Designing a nanobody against an IDEAL domain-containing protein

The site on this IDEAL domain-containing protein from Bacillales posed a problem of mixed chemistry. A helix bearing amides and positive charges lay beside a hydrophobic strand and a charged loop. A binder had to cover the greasy parts without stranding polar groups away from water.

Target sequence: MKAKIQLTNNVQNQEIARKIKQSNQGKNNLLDISFEKDLSKIFFEGEYIWIPDKSWFSNDMLIEGYAKEDDDGYEIRPKDKGKTINLHLDAELVAELNEIRNHVMSKTQHDIILDLFKKGLDQYNKENR

Starting nanobody: QVQLQESGGGLVQSGGSLRLSCAASRNISNNFQVGWYRQAPGNQRELVASILSEDFISYVDSVKGRFTISRDIAENTVYLQMNSLNPEDTAVYYCKGVFLGYDDNTSYWGKGTQVTVSS

This is the structural model for those sequences.
């Protein structure tokens, strides 16, 4: 899978596209560049795509993948198929999970677990950066 | 108003080469994109290659490694070098020029040039 972005092909976005290409070349990340059949849109594809300015992340830029915000911009990564991971939760953890479900009645167990996992990753990264 | 004139088509044997030219009546700039298209009988016109600048060149998979698009700003001309031709490349080849604008793009088509590849 490759990360993809799409831009409308106009004068404003040509400058943005040039800077995206240049900044990714500076990271040794050569992007594949292609155009819509009628030349109305520009497509970039790569293992990842670095967007060097947060202000360019707008409605006119369409993304195939997911964006990870960084201090200076966005890193667009491919959307993976995902992976099912089987975990055995002991009785104490199940009880805590059920208590959370009682407070967040609009969310499924699956969504609650994902939310907790993401928060744990965020905390880990703060402590280890 | 912009005029585009293709030239360089013709009859060539399989494995041969041709160089197409697309001459523009105005100066080529980084805001003027050219696409080469081809249309075989009974098919839709398909994009083959495009160039906006040295940094923005693209090809469809079926011609990668065989076709090379380039431009000469001083001569206001875009070229398509076609090598290792095979009969499936037989088509009318058109150039399309697009002047990029902030609000609107303006596009122009050439009249086309026939390429015939014999087996």
């Amino acid at each position: 899978m490759k990360a993809k972005i799409q831009l409308t092909n106009n004068v404003q976005n040509q400058e943005i596209a040039r800077k995206i290409k240049q900044s990714n070349q500076g990271k040794n990340n050569l992007l594949d560049i292609s155009f819509e059949k009628d030349l109305s849109k520009i497509f970039f594809e790569g293992e990842y795509i670095w967007i060097p300015d947060k202000s360019w992340f707008s409605n006119d830029m369409l993304i195939e993948g997911y964006a990870k915000e960084d201090d200076d911009g966005y890193e667009i990564r491919p959307k993976d198929k995902g992976k099912t991971i089987n975990l055995h939760l002991d009785a104490e953890l199940v009880a805590e999970l059920n208590e959370i479900r009682n407070h967040v009645m609009s969310k499924t167990q699956h969504d609650i677990i994902l939310d907790l996992f993401k928060k744990g990753l965020d905390q880990y990264n703060k402590e280890n950066r | 108003q912009v005029q585009l004139q293709e030239s360089g088509g013709g009859l060539v044997q399989s494995g041969g080469s041709l160089r197409l030219s697309c001459a523009a009546s105005r100066n080529i700039s980084n805001n003027f994109q050219v696409g080469w298209y081809r249309q075989a009988p009974g098919n839709q016109r398909e994009l083959v290659a495009s160039i906006l600048s040295e940094d923005f060149i693209s090809y469809v998979d079926s011609v990668k490694g065989r076709f090379t698009i380039s431009r000469d700003i001083a001569e206001n001309t875009v070229y398509l070098q076609m090598n290792s031709l095979n009969p499936e490349d037989t088509a009318v080849y058109y150039c399309k020029g697009v002047f990029l604008g902030y609000d609107d793009n303006t596009s122009y088509w050439g009249k086309g040039t026939q390429v015939t590849v014999s087996s």

Residues are numbered sequentially along each chain, not by an antibody scheme. All structures, and all verdicts on whether binding rose, fell or held, came from computation rather than experiment.

In the starting model, the nanobody's CDR2 lay against the target's helix and strand, while CDR3 met the stretch from Asn9 to Gln14. Framework residues held the target loop around Lys37 and Leu39. Each mutant was built on, and compared with, the best design so far.

1. N31R, in CDR1, was predicted to destabilize the complex. The binder's Asn31 had only grazed target Val11, and with arginine no reliable binding pose emerged. A long, charged side chain may have been a poor neighbor for valine.

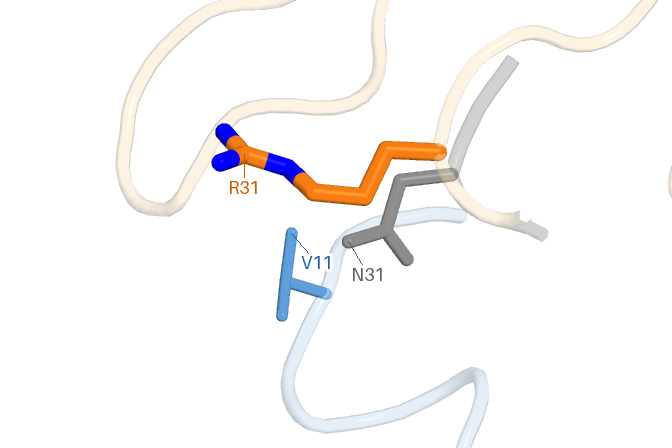
The N31R swap beside target Val11, with the old side chain in gray, the new one in orange and the target in blue. In every panel, a dashed line is a polar contact in that particular model; the text counts only contacts that most of the models share.

2. N31W was expected to give a weaker binder too. Tryptophan might have enlarged the faint contact with target Val11, but the model could not place this mutant with confidence. Since arginine and tryptophan share bulk, limited room was a plausible explanation, and Asn31 stayed.

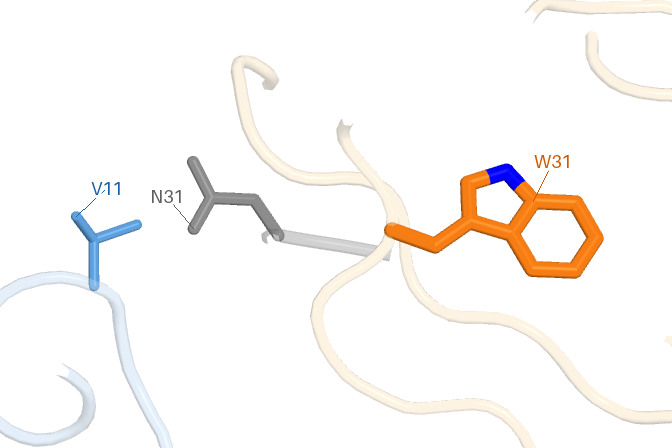
N31W near target Val11, laid onto the earlier design's pose.

3. F56R, in CDR2, was predicted to destabilize the complex. The binder's Phe56 had packed against target Ala17, Arg18 and Ile33, between helix and strand. The arginine mutant had no dependable pose, perhaps because it put a positive charge on a largely nonpolar patch next to another arginine.

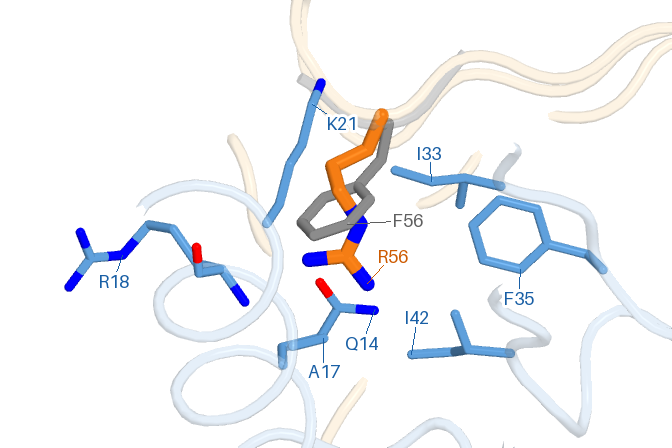
F56R laid onto the earlier design's pose, among target residues including Ala17, Arg18 and Ile33.

4. With S53D, also in CDR2, the nanobody was expected to be a stronger binder. Ser53 had made no lasting contact, whereas aspartate formed a salt bridge with target Arg18. Pairing an idle position with an opposite charge probably explained the gain, and this mutant became the best design so far.

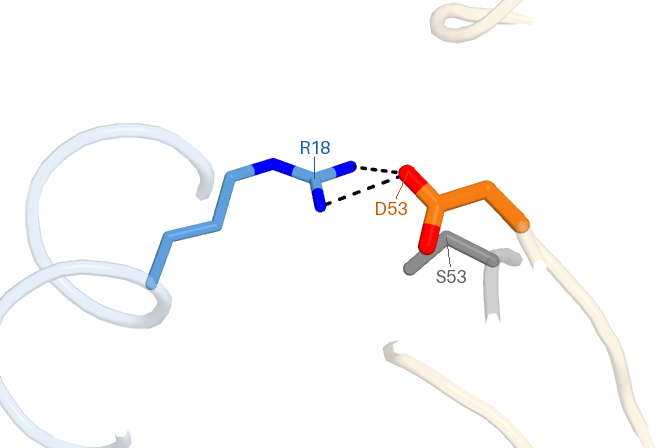
The S53D swap and target Arg18.

5. G101A, in CDR3, left predicted stability about unchanged. The binder's Gly101 had made a backbone-to-backbone hydrogen bond with target Val11, and alanine preserved it. The added methyl group brought no evident benefit, so glycine remained.

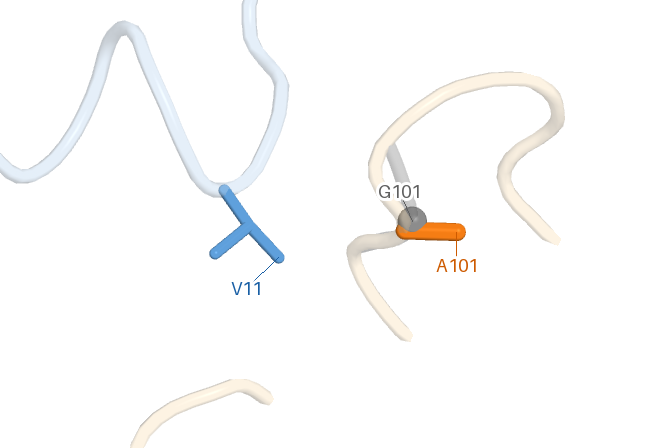
G101A next to target Val11.

6. G101T was likewise expected to bind about as well as the best design so far. The same hydrogen bond to target Val11 survived a branched side chain, suggesting that this position worked through its main chain. The swap was not kept.

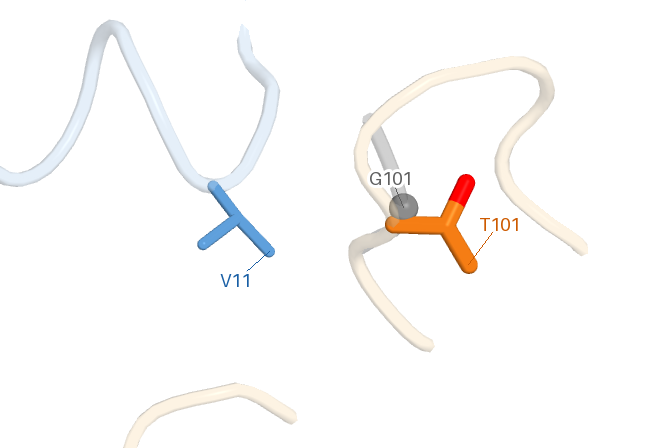
G101T next to target Val11.

7. Together, G35Y in CDR1 and G101S in CDR3 were predicted to destabilize the complex severely. The binder's Gly35 had lain just within reach of target Leu39, and Gly101 had bonded to Val11, but the mutant could not be docked convincingly. Because position 101 had accepted alanine and threonine, crowding by tyrosine was the likelier cause, although the swaps were not separated.

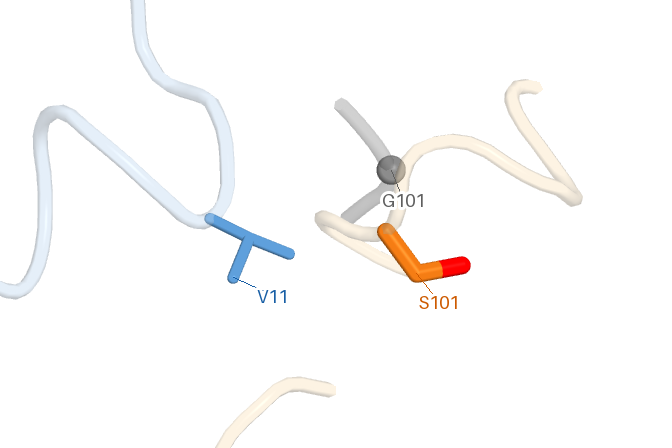
The G101S swap of this double mutant near target Val11, laid onto the earlier design's pose.

8. A weaker binder was expected from N105T, in CDR3. Asn105 had hydrogen-bonded to the backbone of target Asn9, while threonine made no steady contact. Its shorter side chain probably could not span the gap, so asparagine was retained.

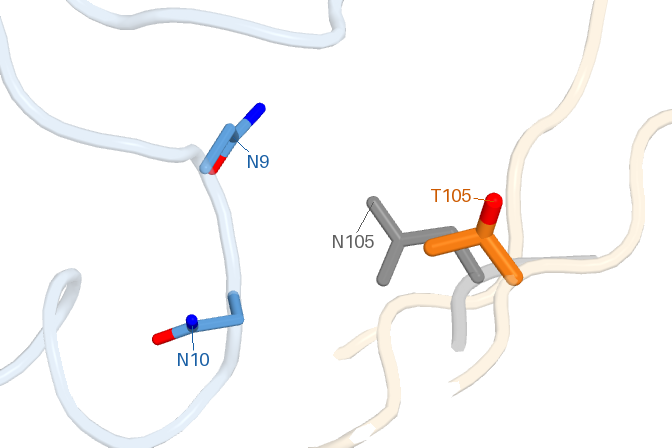
N105T with target Asn9 and Asn10.

9. F56Y was predicted to destabilize the complex greatly. Phenylalanine's packing on target Ala17, Arg18 and Ile33 gave way to a model with no trustworthy pose. Tyrosine adds only a hydroxyl, which may have lacked either space or a hydrogen-bond partner in this nonpolar patch.

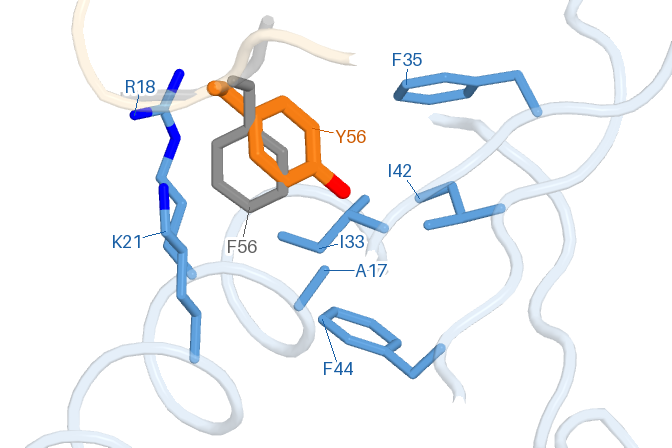
F56Y among target residues including Ala17, Arg18, Ile33 and Phe35.

10. F99E, in CDR3, was predicted to stabilize the complex. Neither phenylalanine nor glutamate touched the target steadily. Elsewhere, relative to the preceding best design, the binder's Leu47 gained packing on target Lys37, and its Asp55 gained salt bridges to Arg18 and Lys21. The effect seemed indirect, and the contacts did not reveal how it arose. Glu99 joined Asp53 in the best design so far.

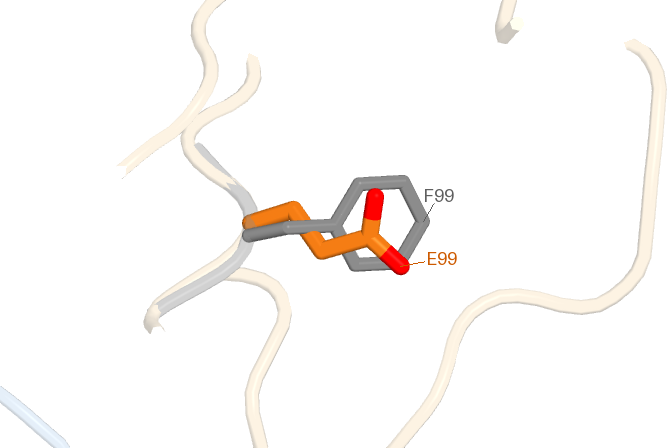
F99E, with no target residue close enough to be drawn.

11. G35V was expected to make a much weaker binder. Where the binder's glycine had brushed target Leu39, valine left the model without a credible pose. Alongside the earlier tyrosine mutant, this suggested little room for a side chain, either against the target or within the nanobody itself.

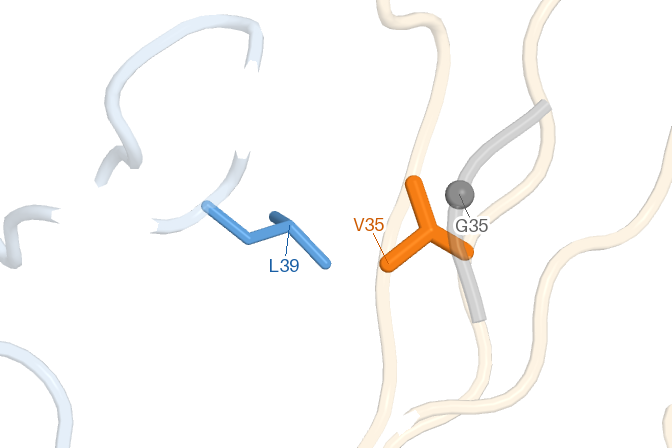
G35V near target Leu39.

12. Combining F56R in CDR2 with L100E in CDR3 was predicted to be strongly destabilizing. Phe56 had by now packed on target Phe35 as well as Ala17, Arg18 and Ile33, and Leu100 had rested on Asn9 and Gln14. With both hydrophobic residues replaced by charges, no binding arrangement was convincing. Arg56 had already been unfavorable alone, and the share due to Glu100 remained unknown.

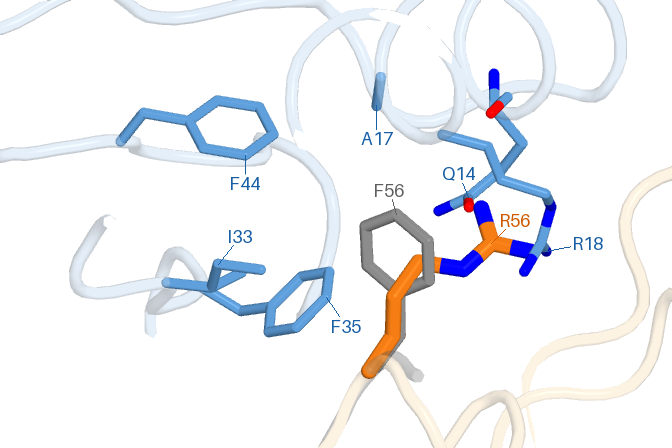
The F56R swap of this double mutant, laid onto the earlier design's pose near target Ala17, Arg18, Ile33 and Phe35.

13. T106R, in CDR3, made no appreciable difference to predicted stability. Neither side chain held a contact with the target, so the new charge probably faced solvent. Threonine stayed.

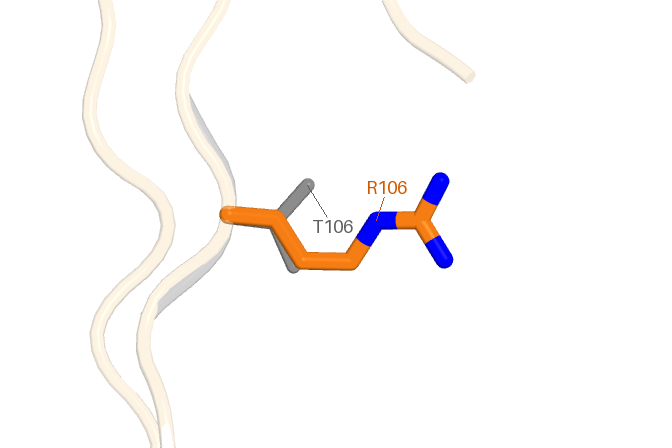
T106R, with no target residue near enough to be shown.

14. The CDR2 pair L52A and F56L was expected to yield a stronger binder. Leu52 had packed on target Gln14, which alanine scarcely reached. Leu56 picked up Gln14 and kept Ala17 and Arg18, while giving up phenylalanine's contacts with Ile33 and Phe35. The binder also gained hydrogen bonds from Gln33 to target Gln14 and from Asp55 to target Gln22, plus packing of Tyr37 on target Lys37, though Asp55 lost its salt bridge to Arg18. Smaller nonpolar side chains may have let CDR2 settle differently against the helix. Neither swap could be credited alone, and both were carried forward.

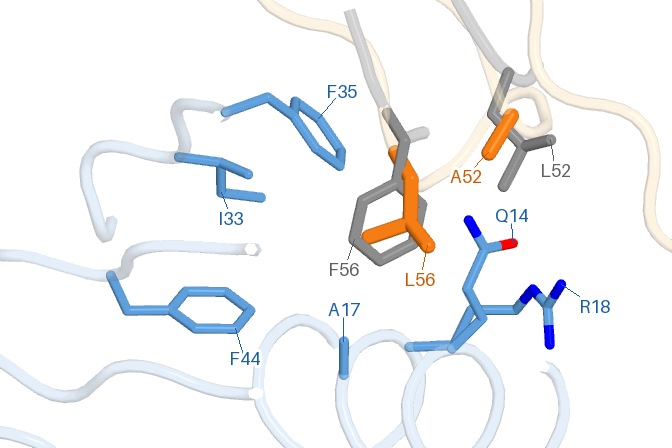
F56L and L52A with target residues including Gln14, Ala17 and Arg18.

15. For L56R with S58N, both in CDR2, a far weaker binder was expected. Leu56 had packed on target Gln14, Ala17 and Arg18, and Ser58 on Phe35, but the mutant's placement was uncertain. The result fitted the earlier trouble with arginine at position 56, without showing what Asn58 did.

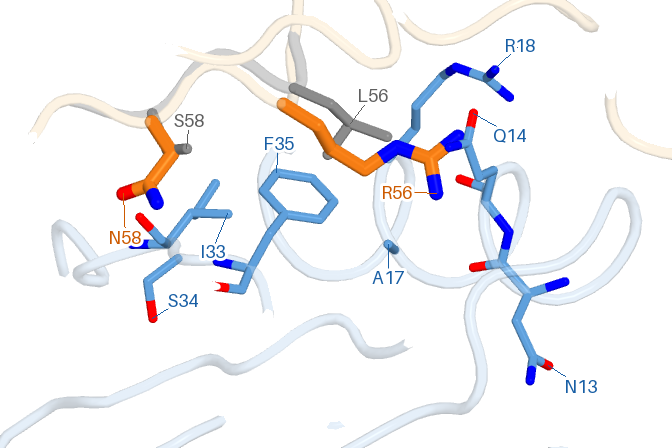
L56R and S58N laid onto the earlier design's pose, near target Gln14, Ala17, Arg18 and Phe35.

The best design overall was mutant 14, carrying L52A, S53D, F56L and F99E. It had a confidently modelled interface and was expected to be a much stronger binder than the starting nanobody.

Final nanobody: QVQLQESGGGLVQSGGSLRLSCAASRNISNNFQVGWYRQAPGNQRELVASIADEDLISYVDSVKGRFTISRDIAENTVYLQMNSLNPEDTAVYYCKGVELGYDDNTSYWGKGTQVTVSS

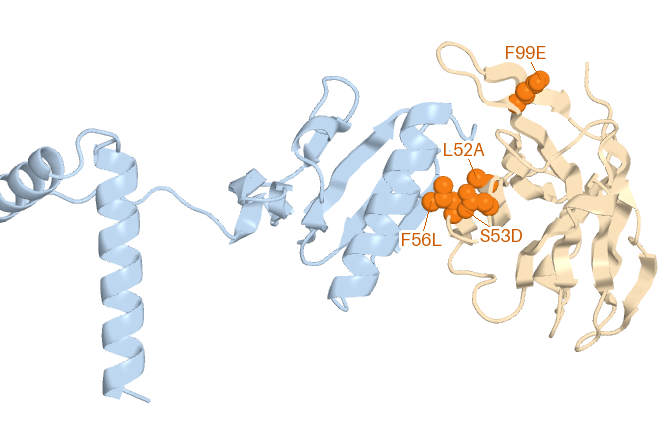
The whole final complex, with the target in pale blue, the binder in pale orange and side chains that differ from the start as orange spheres.

What did this target want? Along its helix, the predictions favored acidic residues beside a nonpolar one: binder Asp53 paired with Arg18, Asp55 hydrogen-bonded to Lys21 and Gln22, and Leu56, accompanied by a small Ala52, covered Gln14, Ala17 and Arg18. They also favored glutamate over phenylalanine at binder position 99, away from the contact surface.

Around target Asn9 and Val11, the models relied on the binder's Asn105 amide, the Gln33 hydrogen bonds, Leu100 and Tyr102 packing, and the backbone at position 101, where glycine, alanine or threonine served. The target loop from Lys37 to Leu39 was held by binder Tyr37, Arg45, Leu47, Lys96 and Val98, none of which was varied.

The predictions argued against arginine or tyrosine at binder position 56, bulky residues at 31, replacing Gly35 with valine or probably anything larger, and shortening Asn105 to threonine.